Side-chain changes in a nanobody designed against cichlid S100 beta

The starting design is a nanobody (VHH) modelled against S100 calcium-binding protein beta from a cichlid fish. All structures and binding effects described here are inferred by computation, and none has been measured.

Target sequence: MMTDLETSMATIIAVFQKYSEREGDKHKLKKGELKDLLHDELPDLMASVNDQAALDSLMESLDTDGDAECNFQEFMAFIATVTVCCHEFFKDEHE

Starting nanobody: QVQLQESGGGLVQAGGSLRLSCAASGNILDLLRMGWYRQAPGKEREFVAAILIFGATRYADSVKGRFTISRDNAKNTVYLQMNSLKPEDTAVYYCASGSREYWGQGTQVTVSS

Co-folded model of the target and the binder:
């Protein structure tokens, strides 16, 4: 039986693959696949992205090597960024 | 660059209610966490409430049960519903985002007895 952390990591991988397998290089997310992933899996975050320029800026931050696609390492860096920002929530806010 | 604009402050009688709003704009990664702080004259700024983009909330003990924080992500706006107000709630209320990196200008709340 996998631990919660092991399950969480496996789920992140499975979510990435669900969208990356749709077309082209099945190991990278094309811009459309990444957009679909973000809208379907992170709807609260995407509700705050309310125009194409905001979406393009977010997508550029996820494409560190400039190939207009998002590999798994870039995706994980994004997940880490969001998680760290949310984790900071618990620091001094209860004083 | 993040911009935060508070509104909804004013003068209210003890026991009354007031609703503050904070309109936000900027990079979404700086808006994942938003909150309210307050500062009474001669006192240090203190935490009031915070909310994550995913809906989780936290409150200072002094306001639990009386204040409710909420957010409308489509409008990038955070609200503080303040009920059962007391004279000790009198302060300038500040909206903050990120790890308290960004602050609004503040809105005055005055509770008269």
């Amino acid at each position: 039986m996998m631990t919660d952390l092991e399950t969480s990591m496996a789920t992140i991988i499975a979510v990435f693959q669900k969208y990356s397998e749709r077309e082209g290089d099945k190991h990278k997310l094309k811009k459309g696949e990444l957009k679909d992933l973000l809208h379907d899996e992170l709807p609260d975050l995407m509700a705050s992205v309310n125009d194409q320029a905001a979406l393009d800026s977010l997508m550029e931050s996820l494409d560190t090597d400039g190939d207009a696609e998002c590999n798994f390492q870039e995706f994980m860096a994004f997940i880490a960024t969001v998680t760290v920002c949310c984790h900071e929530f618990f620091k001094d806010e209860h004083e | 660059q993040v911009q935060l604009q508070e509104s909804g402050g004013g003068l209210v009688q003890a026991g009354g209610s007031l609703r503050l709003s904070c309109a936000a704009s900027g990079n979404i990664l700086d808006l994942l966490r938003m909150g309210w702080y307050r500062q009474a004259p001669g006192k240090e700024r203190e935490f009031v409430a915070a909310i994550l983009i995913f809906g989780a909330t936290r409150y200072a003990d002094s306001v639990k049960g009386r204040f409710t924080i909420s957010r409308d992500n489509a409008k990038n706006t955070v609200y503080l519903q303040m009920n059962s107000l007391k004279p000790e709630d009198t302060a300038v209320y500040y909206c903050a985002s990120g790890s308290r990196e960004y602050w609004g200008q503040g809105t005055q709340v005055t509770v008269s007895s």

Residues are numbered sequentially along each chain, without an antibody numbering scheme. The nanobody sits on a largely helical surface. In CDR1, I28 rests on target S48, L32 on target V82 and C85, and R33 on target E88 and F89. In CDR2, A50, L52 and R58 gather around target F89, with L52 also reaching C86, while I53 meets target D44 and L45, and F54 meets target L42, V82 and C86. Framework residues N73 and N76 hydrogen-bond to target D44 and S48, respectively, and framework F47 lies against target E93. R100 in CDR3 forms a salt bridge with target D92. Each mutant is made from, and compared with, the best design so far, called the template.

1. With L29G and I51V in place, the target is predicted to be engaged less well than by the template. Binder L29 only grazes target F78, T81, V82 and C85, and binder I51 only grazes target F89. The mutant cannot be placed reliably, so its contacts are unknown. Glycine removes a side chain facing a hydrophobic patch and loosens the backbone, a plausible cost, although I51V may contribute.

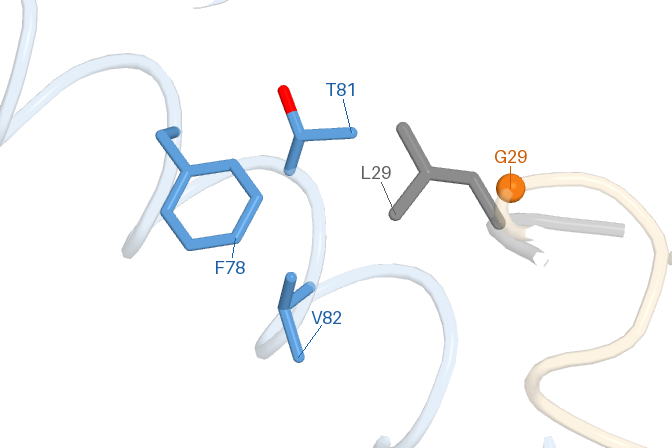
Binder mutation L29G near target F78, T81 and V82, with the old side chain in gray, the new one in orange and target residues in blue. Here and below, any dashes link polar atoms that lie close in one sampled model; the discussion ignores those that don't recur across predictions.

2. After L29F and R33L, the predicted affinity for the target is much higher. Binder F29 packs against target F78, T81 and V82, which leucine hardly reached. Binder L33 keeps arginine's contacts with target E88 and F89, and may suit the phenyl ring better because it brings no charge. Elsewhere, binder L32 gains target C86 and binder R58 hydrogen-bonds to the backbone of target F89, while binder I28 leaves target S48. The shares of the two mutations cannot be separated, and both enter the template.

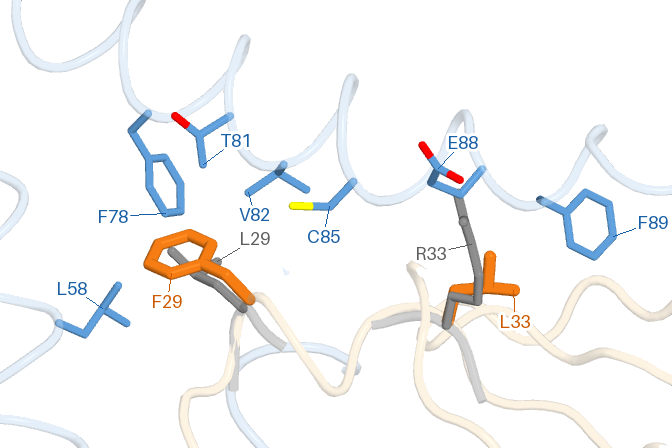
Binder mutations L29F and R33L with target F78, T81, V82, E88 and F89.

3. In silico, I28H with T57I should lower affinity for the target. Binder I28 skims target L45 and S48, whereas histidine settles against target L58. Binder position 57 remains at the margin of target F89. Binder F54 gains target D44, but binder N76 loses a hydrogen bond to target S48. That loss, or a polar ring beside a leucine, may outweigh the added packing. The template is retained.

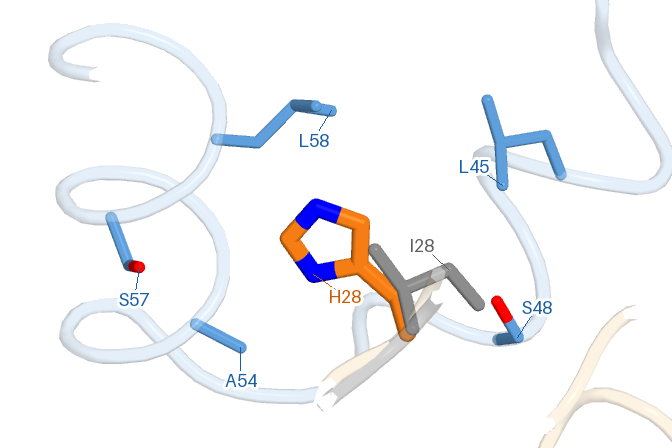
Binder mutation I28H with target L45, S48 and L58.

4. Following I51A and L52M, the modelled complex shows impaired binding. Binder M52 covers target C86 and F89 as leucine does, position 51 stays peripheral, and binder R58 gains target E93. These contacts do not explain the decline. Methionine's flexibility, or weaker support for CDR2 from the small alanine, could be responsible.

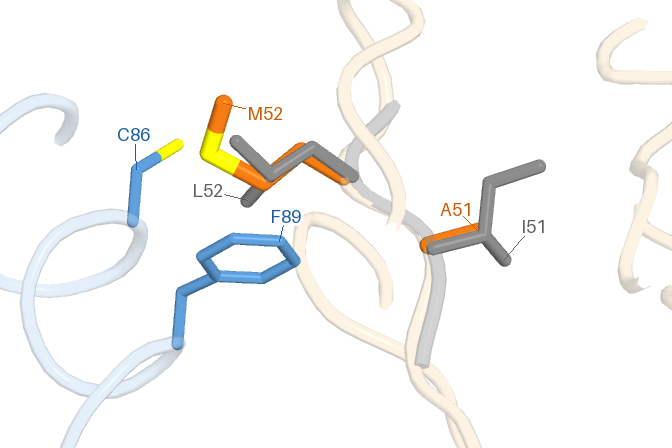
Binder mutations L52M and I51A with target C86 and F89.

5. According to the structural model, I51L with T57H decreases binding to the target. Both binder positions scarcely reach target F89, before or after, and the only new contact is between binder F47 and target E93. Valine, alanine and leucine at position 51 have now each accompanied a decline. Isoleucine may help shape CDR2, but it is never replaced alone.

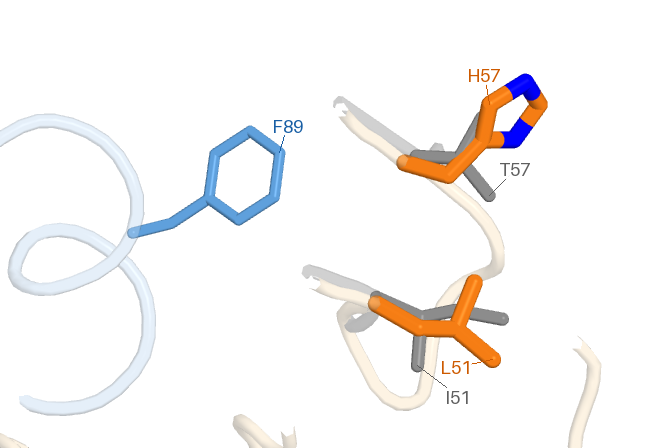
Binder mutations I51L and T57H beside target F89.

6. With L32Q and L33K in place, the target is expected to be engaged far less well than by the template. Binder L32 lies against target L45, V82, C85 and C86, and binder L33 against target E88 and F89. No dependable binding arrangement emerges for the mutant. Burying an amide on this nonpolar surface probably costs hydration that the target cannot repay. Lysine may add to the penalty, although the starting design accommodates arginine at that position.

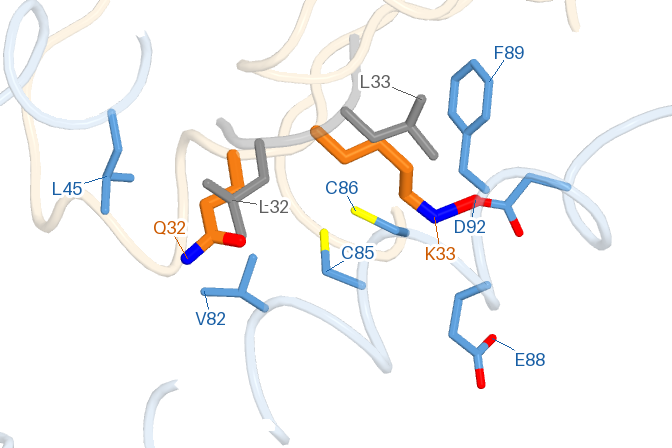
Binder mutations L33K and L32Q with target L45, V82, C85, C86, E88 and F89.

7. After F29T, I53Y, R58H and R100T, the computed affinity is much lower. These mutations remove the binder's ring from target F78, T81 and V82, put a bulky residue where isoleucine meets target D44 and L45, and replace the arginines that bond to the target F89 backbone and to target D92. The mutant's position on the target is uncertain, and no single change can be blamed.

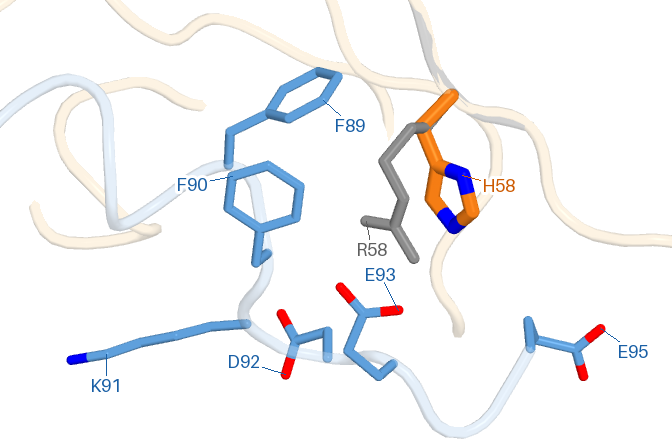
Binder mutation R58H, laid onto the template's pose, with target F89, F90, K91, D92 and E93.

8. In silico, L32I with A56P should raise affinity for the target. Binder I32 keeps target V82 and C85 but gives up L45 and C86. Binder P56 packs against target F89, which alanine only brushes, and binder I28 regains target S48. Proline offers a nonpolar ring to the aromatic side chain and may stiffen CDR2, though its effect is not isolated. Both mutations are carried forward.

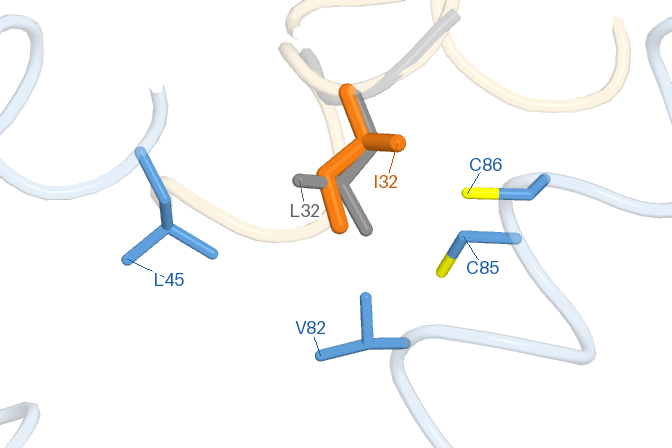
Binder mutation L32I with target L45, V82, C85 and C86.

9. Following A50F and T57S, the modelled complex shows essentially unchanged binding. Binder F50 keeps alanine's contact with target F89 and extends to target H94, while binder L52 gains target F90. Binder S57, like threonine, hardly meets the target. There is apparently room for a ring at position 50, but the extra contact brings no clear benefit here, and the template stands.

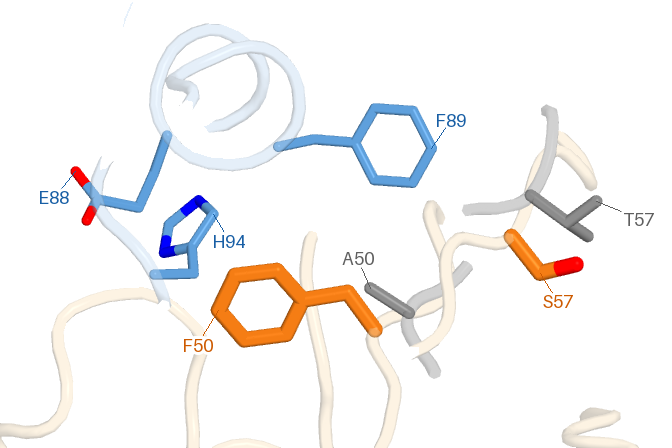
Binder mutations A50F and T57S with target E88, F89 and H94.

10. According to the structural model, I53V with T57S leaves binding about the same. The shorter binder V53 keeps target L45 but loses D44, and position 57 remains marginal. Target S48 loses its contact with binder I28, as well as a hydrogen bond with each of binder N73 and N76. These interactions therefore seem dispensable here, so the similar N76 loss in mutant 3 is a doubtful explanation for that decline. Neither mutation is adopted.

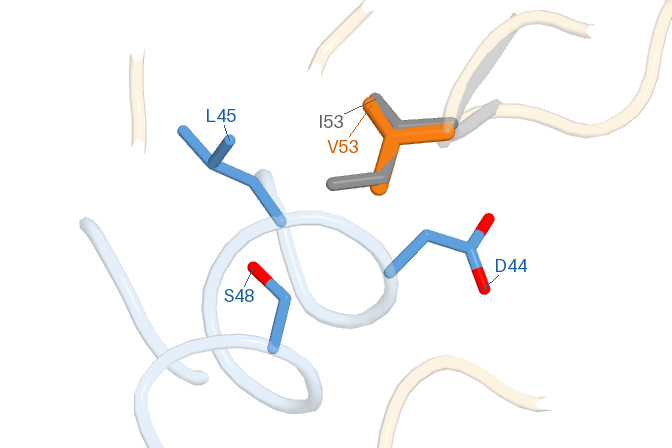
Binder mutation I53V with target D44, L45 and S48.

11. With R58Y and S99R in place, predicted engagement of the target is far poorer than in the template. Binder Y58 lies against target F90 instead of F89. Binder R99 touches target E88, as serine does, without forming a salt bridge. The nanobody shifts, so that its F29 loses target V82 and its L52 loses target F89. Either larger side chain may be disturbing the hydrophobic fit.

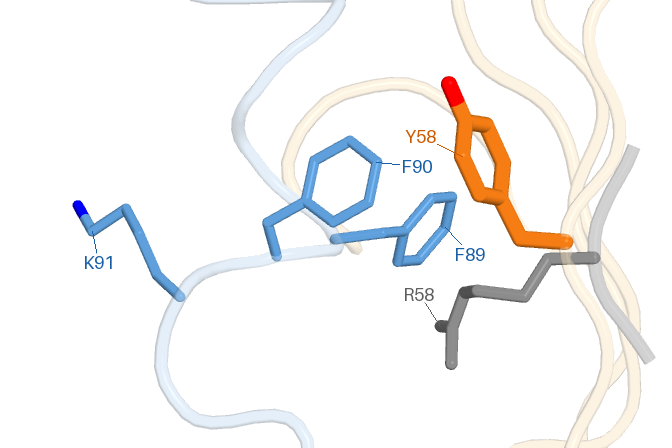
Binder mutation R58Y with target F89, F90 and K91.

12. After A50F and R100E, the predicted affinity is about the same. Binder F50 again reaches target F89 and H94, and binder L52 again gains target F90. Binder R100, which in this template pairs with target E95, becomes a glutamate with no stable contact. As mutant 9 fares similarly with arginine intact, this salt bridge to the target's tail appears to contribute little. The template is unchanged.

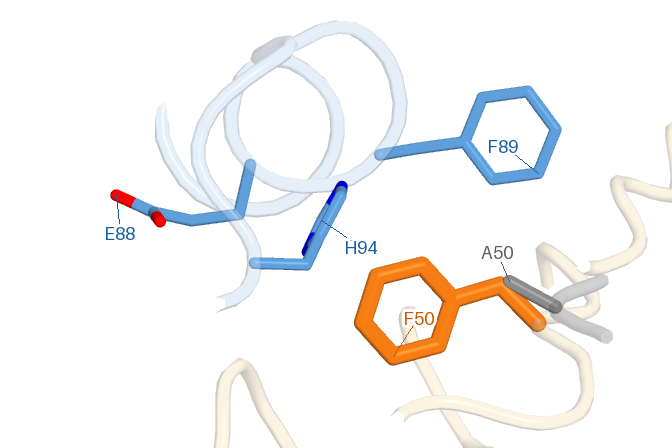
Binder mutation A50F with target E88, F89 and H94.

13. In silico, I28S with I32R should sharply lower affinity for the target. In the template, binder I28 rests on target L45 and S48, and binder I32 on target V82 and C85. The model finds no convincing placement for the mutant. Serine sheds nonpolar surface, and arginine directs a long, charged group at an uncharged patch. Together with mutant 6, this suggests that position 32 needs a hydrophobic residue.

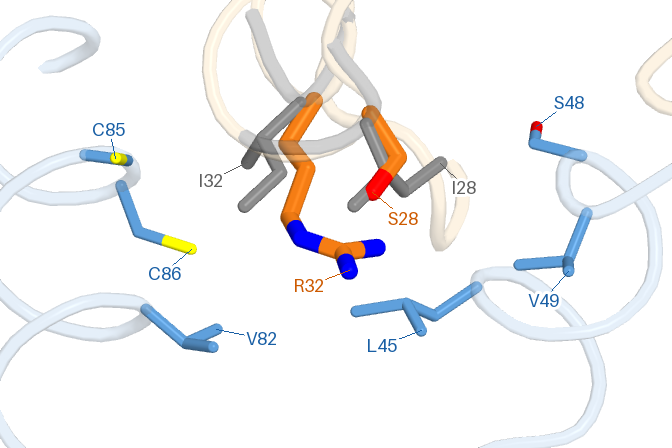
Binder mutations I32R and I28S, laid onto the template's pose, with target L45, S48, V82 and C85.

14. Following A50F, I53V, S99G and E101K, the modelled complex shows improved binding. Binder F50 stays on target F89, and V53 keeps target L45 without D44. Binder G99 gives up serine's contact with target E88, and position 101 has no lasting contact in either form. Binder I28 moves from target S48 to L58, and the S48 hydrogen bonds lost in mutant 10 are lost again. A50F and I53V previously appeared in neutral mutants, which points to CDR3 or to the combination. The contacts do not settle this, although lysine might favor the acidic target at a distance. All four mutations enter the template.

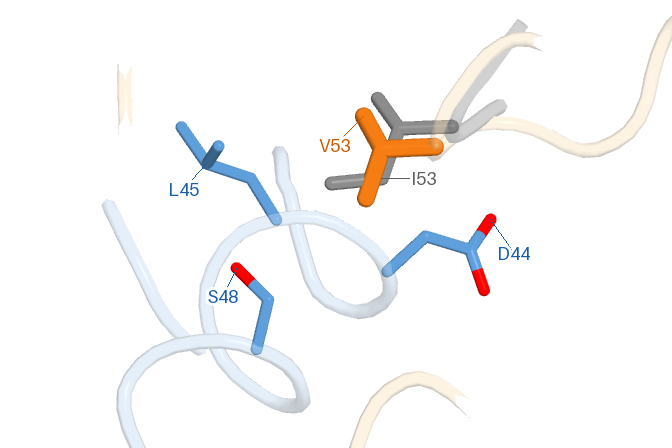
Binder mutation I53V with target D44, L45 and S48.

15. According to the structural model, I32L, L33Q, F50A and R58K together greatly decrease binding. Binder L32 keeps target V82 and C85 but loses L45, while A50 still touches target F89. Binder Q33 retains its packing and adds hydrogen bonds to the backbone of target C85 and F89. Binder K58 meets target F89 and E93 but lacks arginine's bonds to the F89 and K91 backbone. Binder V53 and P56 lose target L45 and F89, respectively, and I28 returns from target L58 to S48. The new polar bonds apparently cannot offset these losses.

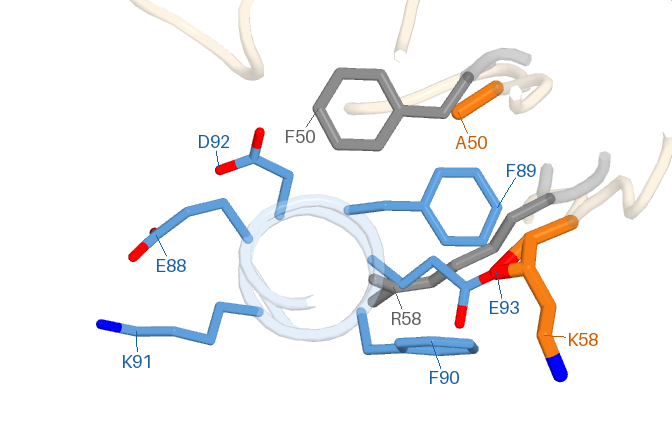
Binder mutations R58K and F50A with target F89, K91 and E93.

16. With V53H and R58K in place, the target is predicted to be engaged far less well than by the template. Binder H53 abandons target L45 and only grazes target A54. Binder K58 preserves arginine's packing on target F89 and its bonds to the F89 and K91 backbone, and adds a salt bridge with target E93. However, binder F54 loses target L42, V82 and C86. Histidine dislodging its neighbor is a plausible cause, though lysine cannot be cleared.

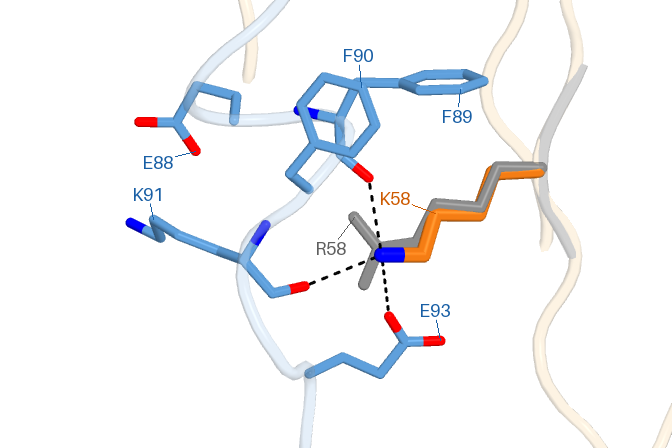
Binder mutation R58K, with the template laid onto the mutant's pose, beside target F89, K91 and E93.

The best design is mutant 14, carrying L29F, L32I, R33L, A50F, I53V, A56P, S99G and E101K. It is predicted to bind far better than the starting design, with moderate confidence in the modelled interface.

Final nanobody: QVQLQESGGGLVQAGGSLRLSCAASGNIFDLILMGWYRQAPGKEREFVAFILVFGPTRYADSVKGRFTISRDNAKNTVYLQMNSLKPEDTAVYYCASGGRKYWGQGTQVTVSS

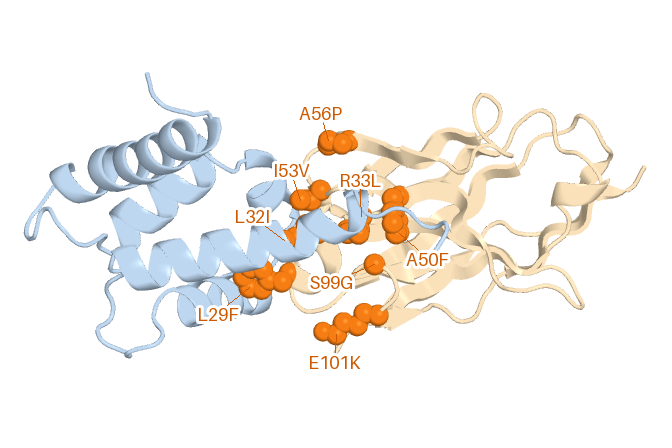
The whole final complex, with the target in pale blue, the binder in pale orange and side chains that differ from the start as orange spheres.

The predictions favor a binder that covers this target's hydrophobic surface with closely fitting nonpolar side chains. In CDR1, they favor phenylalanine at 29 against target F78, T81 and V82, a branched aliphatic residue at 32 against target V82 and C85, and leucine at 33 against target E88 and F89. In CDR2, they favor valine or isoleucine at 53 against target L45, with F54 seated on target L42, V82 and C86. Target F89 is best surrounded by binder L52, P56, R58 and either alanine or phenylalanine at 50, with the arginine also able to bond to the target backbone. Binder N73 and N76 supply polar contacts around target D44 and S48.

Because mutations were always made in combination, the cautions are provisional. The predictions disfavor small residues at binder position 29, polar or charged ones at 28, 32 and 33, rings at 53, and replacement of I51 or R58. Salt bridges to the target's acidic tail appear to offer little, and added hydrogen bonds are not predicted to make up for lost hydrophobic packing.